The starting design is a 75-residue minibinder with three helices, and its target is a DUF2017 domain-containing protein from an Actinomycetes bacterium.

Target: MSEPFRRVPEGISIDLPDPLRTWLAEQARAAATDAVQMEHPVHRRLLGPIDPSQDHDDPVTELQRQFGVEGSLGVLIETAHESLLSEVQAEEWIRALQLILAATAARLAITDEETLSRLSEENAEIVTTLQAGISLMIDALDA

Starting design: MENYEGFSEEEKKKIEEGLRMFDEIEKKLKKEGASAIEIIDSMLIILQFYYGKVYYFLARELLKIGEELLEEAKQ

Predicted complex (target, then binder):
């Protein structure tokens, strides 16, 4: 897979294996489900206040963020198997991948440099793959 | 700071705002003893308020900042 995201005149073409696309949609669904559960670690990681020393942001800000998170994850879920994304859909994929990465970090209890360094090879590969996907999609949009 | 070629004045203003917010939260959380991961998490939340080309620019900058914070923490 030498070029998973590529700028074309109509938008961004996607060339990912179907199992990875299915896995991404599953991660997005799990993140969306976990994020609405206030007691879940994913909730704080995705929807918590900007300043973690505070209990919450103002209610309007919190509602807007909740809609944004649901929207971005929803776009990835709905378009996971598409071969072509519009620029807007590609931006939503970047947001969704960042949210999936944050949700993964929450589930793996990655809270500092030591816990990050102690990841299994398999979990480190998941984190690296998500980070690479984000970077590659940004590169395609800039192309 | 990298050049802003191809950005409108409004877009440049938003980029500068986002970078200032990254800097301000980094300084505050470092003073409070937060980990690099905690600082990156707050910046990711800030990033969610931006769209379009501004978002792409800030997302790329956050990747760079995150790498620097994690390298700094190893020392």
């Amino acid at each position: 897979m030498s070029e998973p995201f590529r700028r074309v005149p109509e938008g961004i073409s996607i060339d990912l294996p179907d199992p990875l696309r299915t896995w991404l949609a599953e991660q997005a669904r799990a993140a969306a489900t976990d994020a609405v559960q206030m007691e879940h670690p994913v909730h704080r990681r995705l929807l918590g206040p900007i300043d973690p020393s505070q209990d919450h942001d103002d209610p309007v800000t919190e509602l807007q963020r909740q809609f944004g998170v649901e929207g971005s994850l929803g776009v990835l879920i709905e378009t996971a198997h598409e071969s072509l994304l519009s620029e807007v859909q590609a931006e939503e994929w970047i947001r969704a991948l960042q949210l999936i990465l944050a949700a993964t970090a929450a589930r793996l209890a990655i809270t500092d440099e030591e816990t990050l360094s102690r990841l299994s090879e398999e979990n480190a590969e998941i984190v690296t793959t998500l980070q690479a996907g984000i970077s590659l999609m940004i590169d395609a949009l800039d192309a | 700071m990298e050049n802003y070629e191809g950005f409108s004045e409004e877009e440049k203003k938003k980029i500068e705002e986002g970078l200032r917010m990254f800097d301000e939260i980094e300084k505050k959380l470092k003073k409070e003893g937060a980990s690099a991961i905690e600082i990156i998490d707050s910046m990711l939340i800030i990033l969610q308020f931006y769209y379009g080309k501004v978002y792409y620019f800030l997302a790329r900058e956050l990747l760079k900042i995150g790498e620097e914070l994690l390298e700094e923490a190893k020392q």

The binder's first helix rests against a target loop around Asp51. Its second runs from target Thr111 past Ile50 to Arg95, and its third lies along the target helices bearing Glu91 and Asp142. All structures and binding effects here are computed, not measured. Each variant is compared with the baseline, the best design so far, and mutations always refer to the binder.

## Variant 1: position 51

Binder Tyr51, in a loop, lies against target Arg95. What is the predicted binding outcome of p.Tyr51Glu?

Result: A reduction. The glutamate only grazes target Glu91 and Arg95. Losing the ring while placing a negative charge near Glu91 may explain the cost.

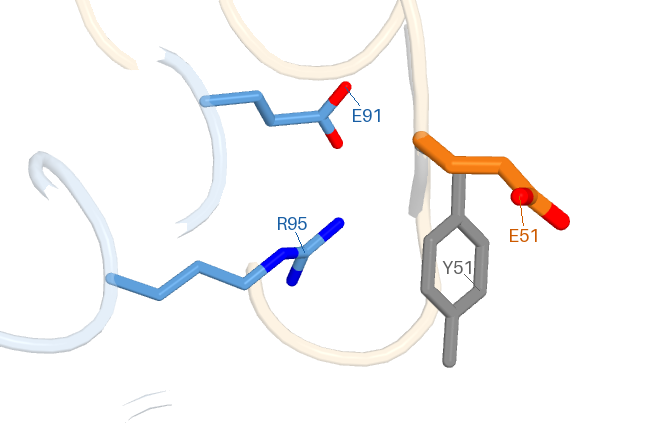
Binder p.Tyr51Glu beside target Glu91 and Arg95, with the old side chain gray, the new one orange and target residues blue. Throughout, dashed lines are the polar contacts of just the one model drawn; the text goes by what most predictions agree on, which may be fewer bonds.

## Variant 2: position 38

Binder Glu38, on the second helix, just brushes target Thr111. Is p.Glu38Leu good or bad for predicted binding?

Result: Bad. Leucine makes the same faint contact, so the contacts offer no explanation.

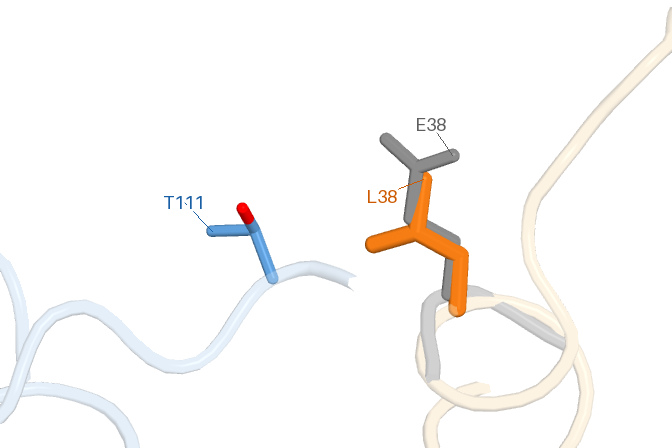
Binder p.Glu38Leu near target Thr111.

## Variant 3: position 48

Binder Gln48, late in the second helix, hydrogen-bonds to target Arg95 through both backbone and side chain. Is the p.Gln48Phe variant expected to hold the target more tightly?

Result: Seemingly not; its grip loosens sharply. Phenylalanine reaches target Gln98 and Leu99 but gives up the side-chain bond. The first helix also loses contacts with target Asp51 and Ser53, suggesting that the ring shifts the binder in this setting.

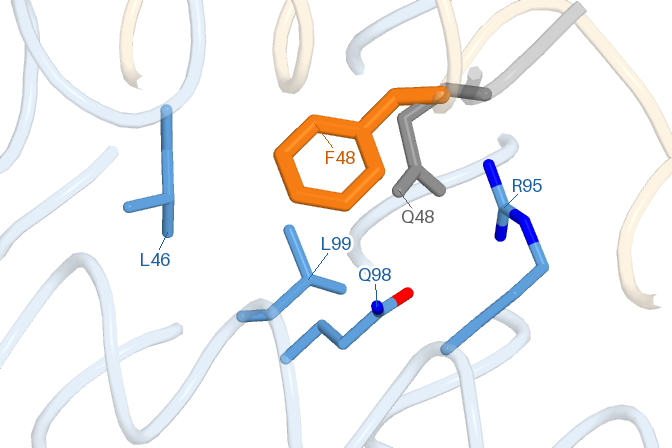
Binder p.Gln48Phe among target Leu46, Arg95, Gln98 and Leu99.

## Variant 4: positions 35 and 45

Binder loop residue Ser35 hydrogen-bonds to the backbone of target Thr111 and touches Asp112. Binder Ile45, on the second helix, sits against target Ile50 and Arg65. Do p.Ser35Leu and p.Ile45Gln together improve predicted recognition?

Result: No, it worsens greatly. Gln45 adds hydrogen bonds to target Arg65 and the backbone of target Arg45 and Leu46. Leu35, however, finds no stable partner, and nearby contacts with target Asp112 and Glu113 vanish. The lost serine bond may matter, though neither mutation is tested alone.

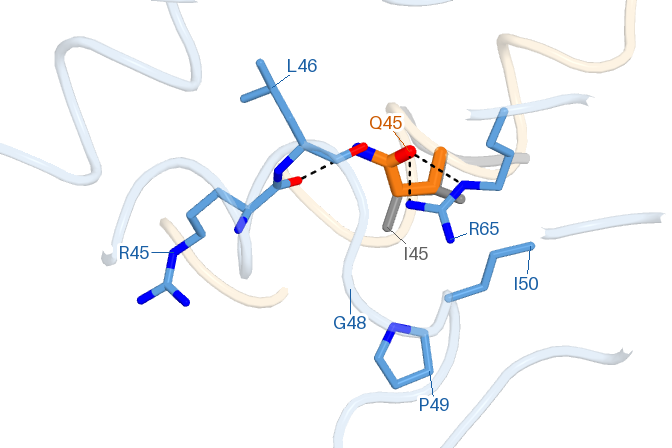
Binder p.Ile45Gln with target Arg45, Leu46, Ile50 and Arg65.

## Variant 5: position 60

Binder Arg60, on the third helix, touches target Ile138 and forms salt bridges with Asp139 and Asp142. What would you expect p.Arg60Gln to do to binding strength?

Result: Probably weaken it, and by a lot. Glutamine still touches Ile138 but loses both bridges, suggesting that this acidic patch needs a positive partner.

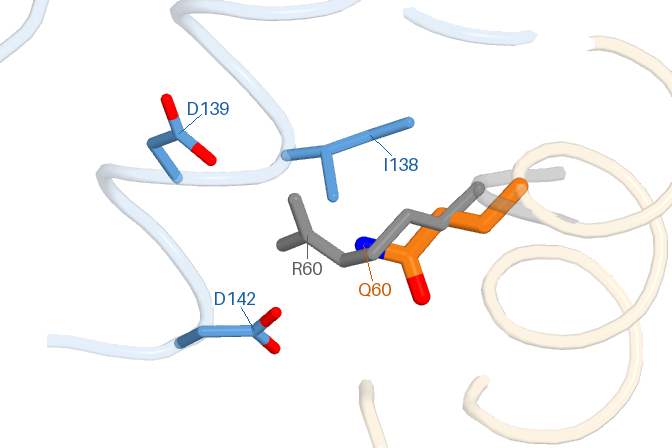
Binder p.Arg60Gln facing target Ile138, Asp139 and Asp142.

## Variant 6: position 35

Binder Ser35 meets target Thr111 and Asp112. Is p.Ser35Thr a predicted improvement over the baseline?

Result: No, it's on par. Threonine keeps the bond to the Thr111 backbone and the Asp112 contact, so either small hydroxyl side chain seems to serve.

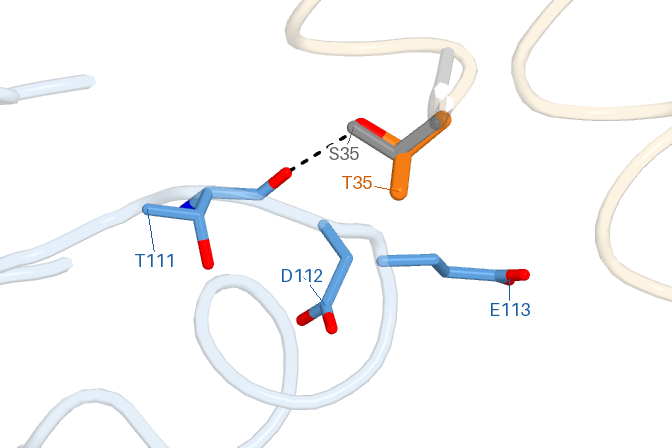
Binder p.Ser35Thr beside target Thr111, Asp112 and Glu113.

## Variant 7: position 41

Binder Asp41, on the second helix, forms a salt bridge with target Arg45. What is the computed binding outcome of p.Asp41Asn?

Result: A reduction. Asparagine stays against that arginine and hydrogen-bonds to its backbone. The two side chains are similar in shape, so the missing charge is the likely cause.

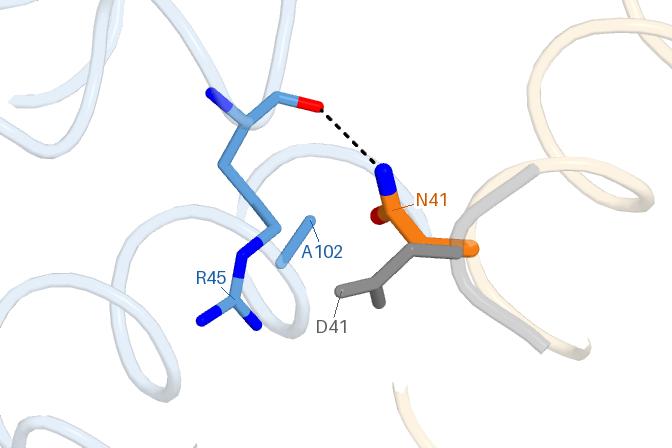
Binder p.Asp41Asn with target Arg45 and Ala102.

## Variant 8: position 45

Binder Ile45 rests on target Ile50 and Arg65. Good or bad for modelled binding: p.Ile45Arg?

Result: Good, and this becomes the baseline. The new arginine lies along target Gly48 and Ile50 and hydrogen-bonds to the backbone of target Arg44, Arg45 and Pro49. Its long reach and multiple donors probably suit these carbonyls, despite the positive charges nearby.

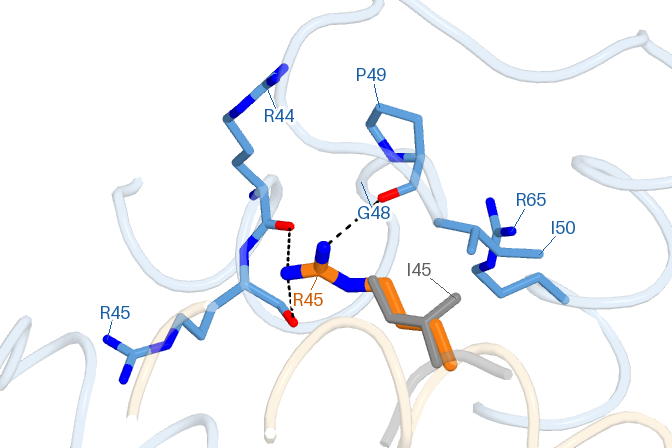
Binder p.Ile45Arg among target Arg44, Arg45, Gly48, Pro49, Ile50 and Arg65.

## Variant 9: positions 44 and 60

Binder Leu44, on the second helix, touches target Gln98, while binder Arg60 bridges to target Asp139 and Asp142. Should p.Leu44Thr with p.Arg60Leu give a tighter hold?

Result: Seemingly not; the predicted grip loosens. Thr44 has no lasting contact, and Leu60 keeps only target Ile138. The lost bridges echo variant 5, though the shorter residue at 44 may contribute.

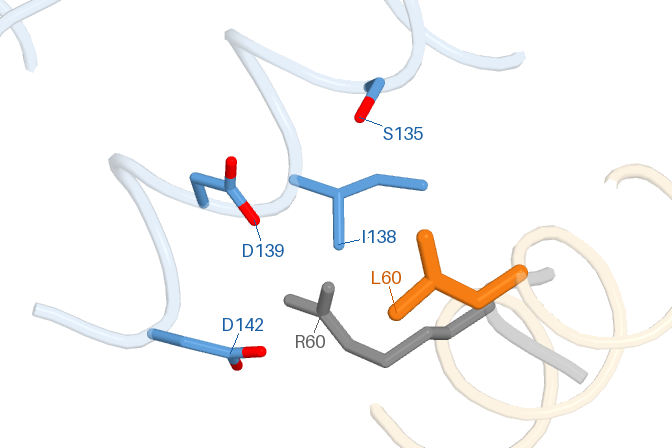
Binder p.Arg60Leu with target Ser135, Ile138, Asp139 and Asp142.

## Variant 10: positions 44 and 48

Binder Leu44 meets target Gln98, and binder Gln48 now bonds to target Arg95 through its backbone alone. Do p.Leu44Ile and p.Gln48Asn improve predicted recognition?

Result: No, it worsens. Asn48 keeps the backbone bond, but Ile44 hardly reaches Gln98. Poorer packing is plausible, although the two effects cannot be separated.

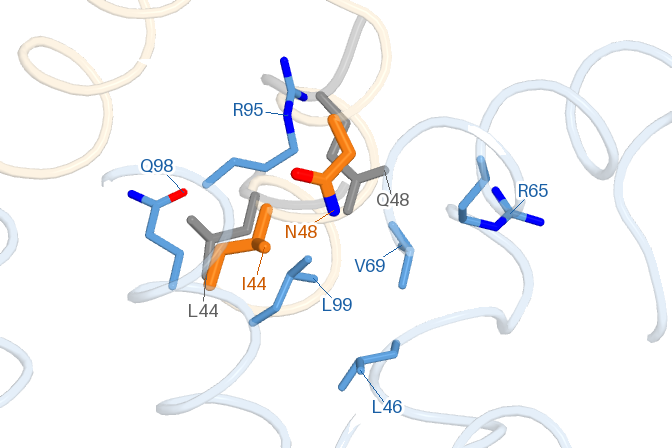
Binder p.Leu44Ile and p.Gln48Asn near target Arg95, Gln98 and Leu99.

## Variant 11: positions 48 and 51

Binder Gln48 and Tyr51 both contact target Arg95. What would you expect p.Gln48Phe plus p.Tyr51Ser to do to binding?

Result: Probably nothing. Phe48 packs against target Arg95, Gln98 and Leu99, while Ser51 only skims Glu91 and Arg95. The penalty of variant 3 is absent, perhaps because serine frees up room or because the baseline now carries p.Ile45Arg.

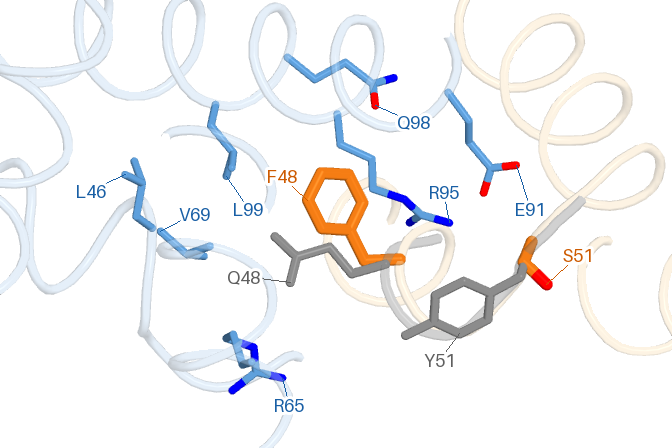
Binder p.Gln48Phe and p.Tyr51Ser near target Glu91, Arg95, Gln98 and Leu99.

## Variant 12: position 51

Binder Tyr51 leans on target Arg95. Does p.Tyr51Lys beat the baseline in predicted binding?

Result: No, it's on par. Lysine makes only glancing contact with target Glu91 and Arg95. The ring thus seems dispensable, and glutamate's earlier penalty may reflect its charge, though the baselines differ.

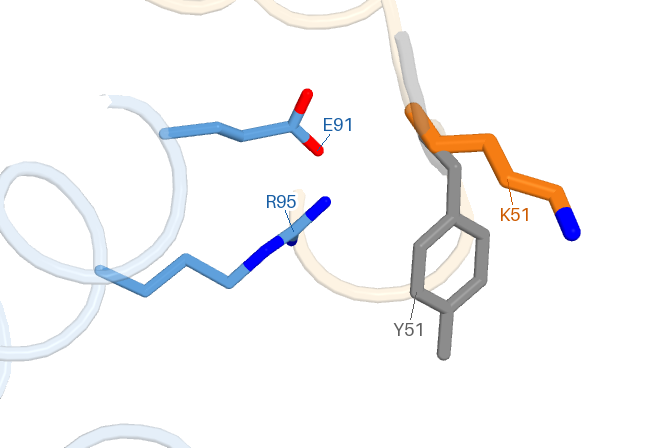
Binder p.Tyr51Lys beside target Glu91 and Arg95.

## Variant 13: position 37

Binder Ile37, early in the second helix, sits against target Thr111 and Asp112. What is the predicted outcome of p.Ile37Val?

Result: No meaningful shift. Valine keeps both contacts and touches target Ile110, so a slightly smaller branched side chain appears sufficient.

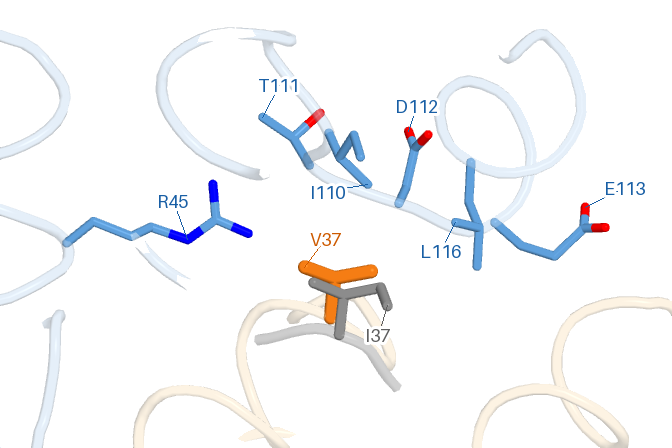
Binder p.Ile37Val with target Ile110, Thr111 and Asp112.

## Variant 14: positions 48 and 56

Binder Gln48 has its backbone bond to target Arg95, and binder Tyr56, on the third helix, touches target Glu91 and Leu141. Good or bad for computed binding: p.Gln48Pro with p.Tyr56Arg?

Result: Neither. Arg56 keeps Leu141 and forms salt bridges with target Glu91 and Asp142. Pro48 loses the Arg95 bond, and the first helix loses packing against target Asp51. Gains and losses may cancel.

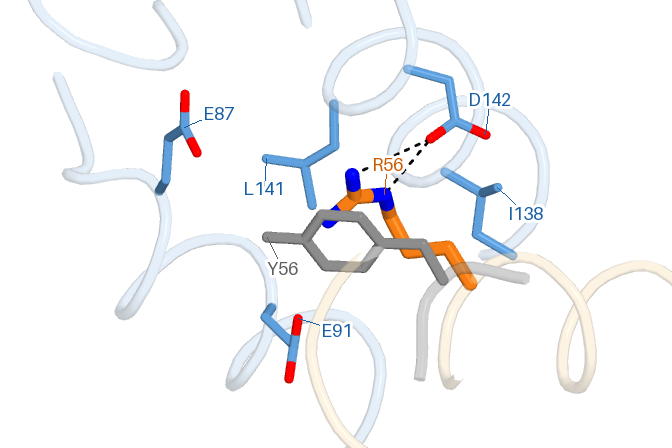
Binder p.Tyr56Arg among target Glu91, Leu141 and Asp142.

## Variant 15: positions 48 and 56

Again, binder Gln48 meets target Arg95, and binder Tyr56 meets target Glu91 and Leu141. Is a variant with p.Gln48Met and p.Tyr56Arg predicted to hold on more tightly?

Result: Seemingly yes, and both mutations join the baseline. Met48 keeps the backbone bond and packs against target Arg95 and Leu99. Arg56 bridges target Glu91 and Asp142 while touching Ile94, Ile138 and Leu141. Only position 48 differs from variant 14, so methionine outperforms proline, probably by being flexible and helix-friendly. Arg56's own share is not isolated.

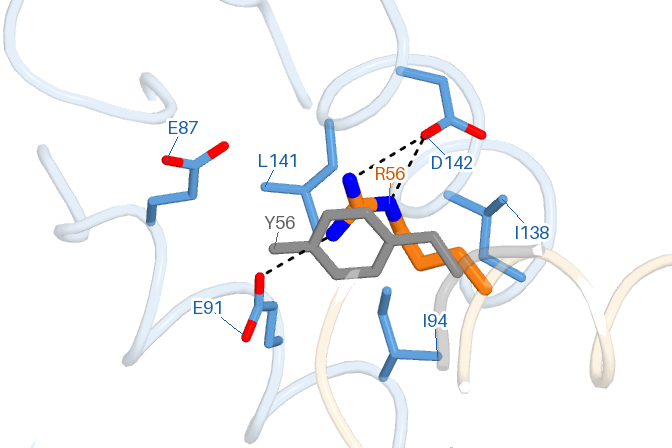
Binder p.Tyr56Arg with target Glu91, Ile94, Ile138, Leu141 and Asp142.

## Variant 16: positions 42 and 49

On the second helix, binder Ser42 hydrogen-bonds to the backbone of target Ile50, and binder Phe49 lies against target Thr61, Gln64 and Arg65. Do p.Ser42Trp and p.Phe49Ser improve predicted recognition?

Result: No, it worsens. Trp42 covers target Pro49 through Pro52 without that bond, Ser49 merely brushes Ile50, and the first helix loses contacts with target Asp51 and Ser53. Crowding at 42, lost packing at 49, or both could be responsible.

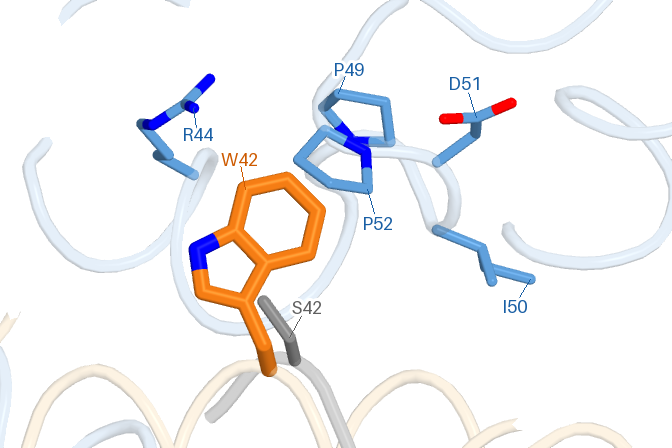
Binder p.Ser42Trp against target Pro49, Ile50, Asp51 and Pro52.

## Variant 17: positions 48 and 49

Binder Met48 contacts target Arg95 and Leu99, while binder Phe49 covers target Thr61, Gln64 and Arg65. What would you expect p.Met48Lys and p.Phe49Asn to do to binding?

Result: Probably weaken it greatly. Both new residues make only faint contacts, and Lys48 brings a positive charge near target Arg65 and Arg95. Lost packing and repulsion are both plausible, with neither mutation singled out.

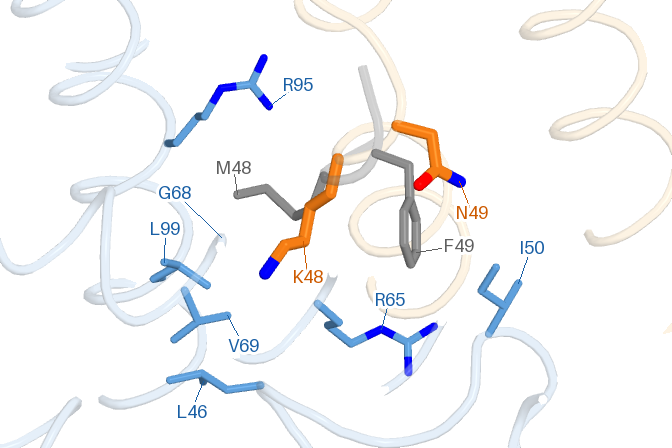
Binder p.Met48Lys and p.Phe49Asn near target Ile50, Arg65, Arg95 and Leu99.

## What this target wants

The best design is variant 15, carrying p.Ile45Arg, p.Gln48Met and p.Tyr56Arg. It is predicted to bind far better than the start, with a confidently modelled interface.

Final design: MENYEGFSEEEKKKIEEGLRMFDEIEKKLKKEGASAIEIIDSMLRILMFYYGKVYRFLARELLKIGEELLEEAKQ

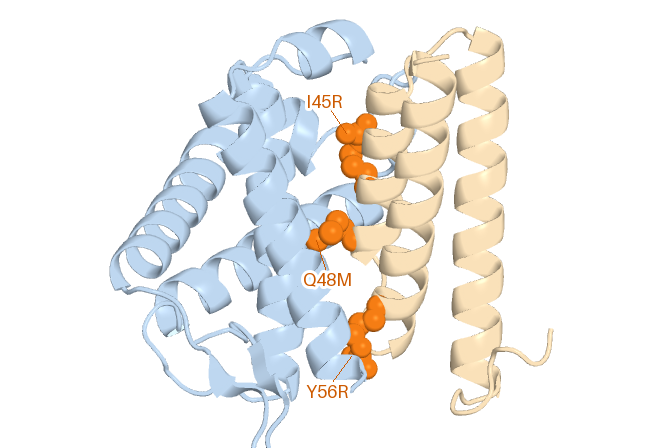
The final complex, with the target pale blue, the binder pale orange and side chains that differ from the start as orange spheres.

The predictions favor matched charges: binder Arg60 against target Asp139 and Asp142, and binder Asp41 against target Arg45. They also favor arginine at binder position 45, bonding to the target backbone around Pro49. The pairing of binder Met48 on target Arg95 and Leu99 with binder Arg56 between target Glu91 and Asp142 adds a further gain.

On the binder, a small hydroxyl side chain suits position 35, isoleucine or valine suits 37, and 51 tolerates lysine. Ser42, Leu44 and Phe49 look worth keeping, though they change only in double mutants. The predictions argue against neutralizing 41 or 60, putting glutamate at 51 or leucine at 38, and trading the nonpolar pair at 48 and 49 for lysine and asparagine.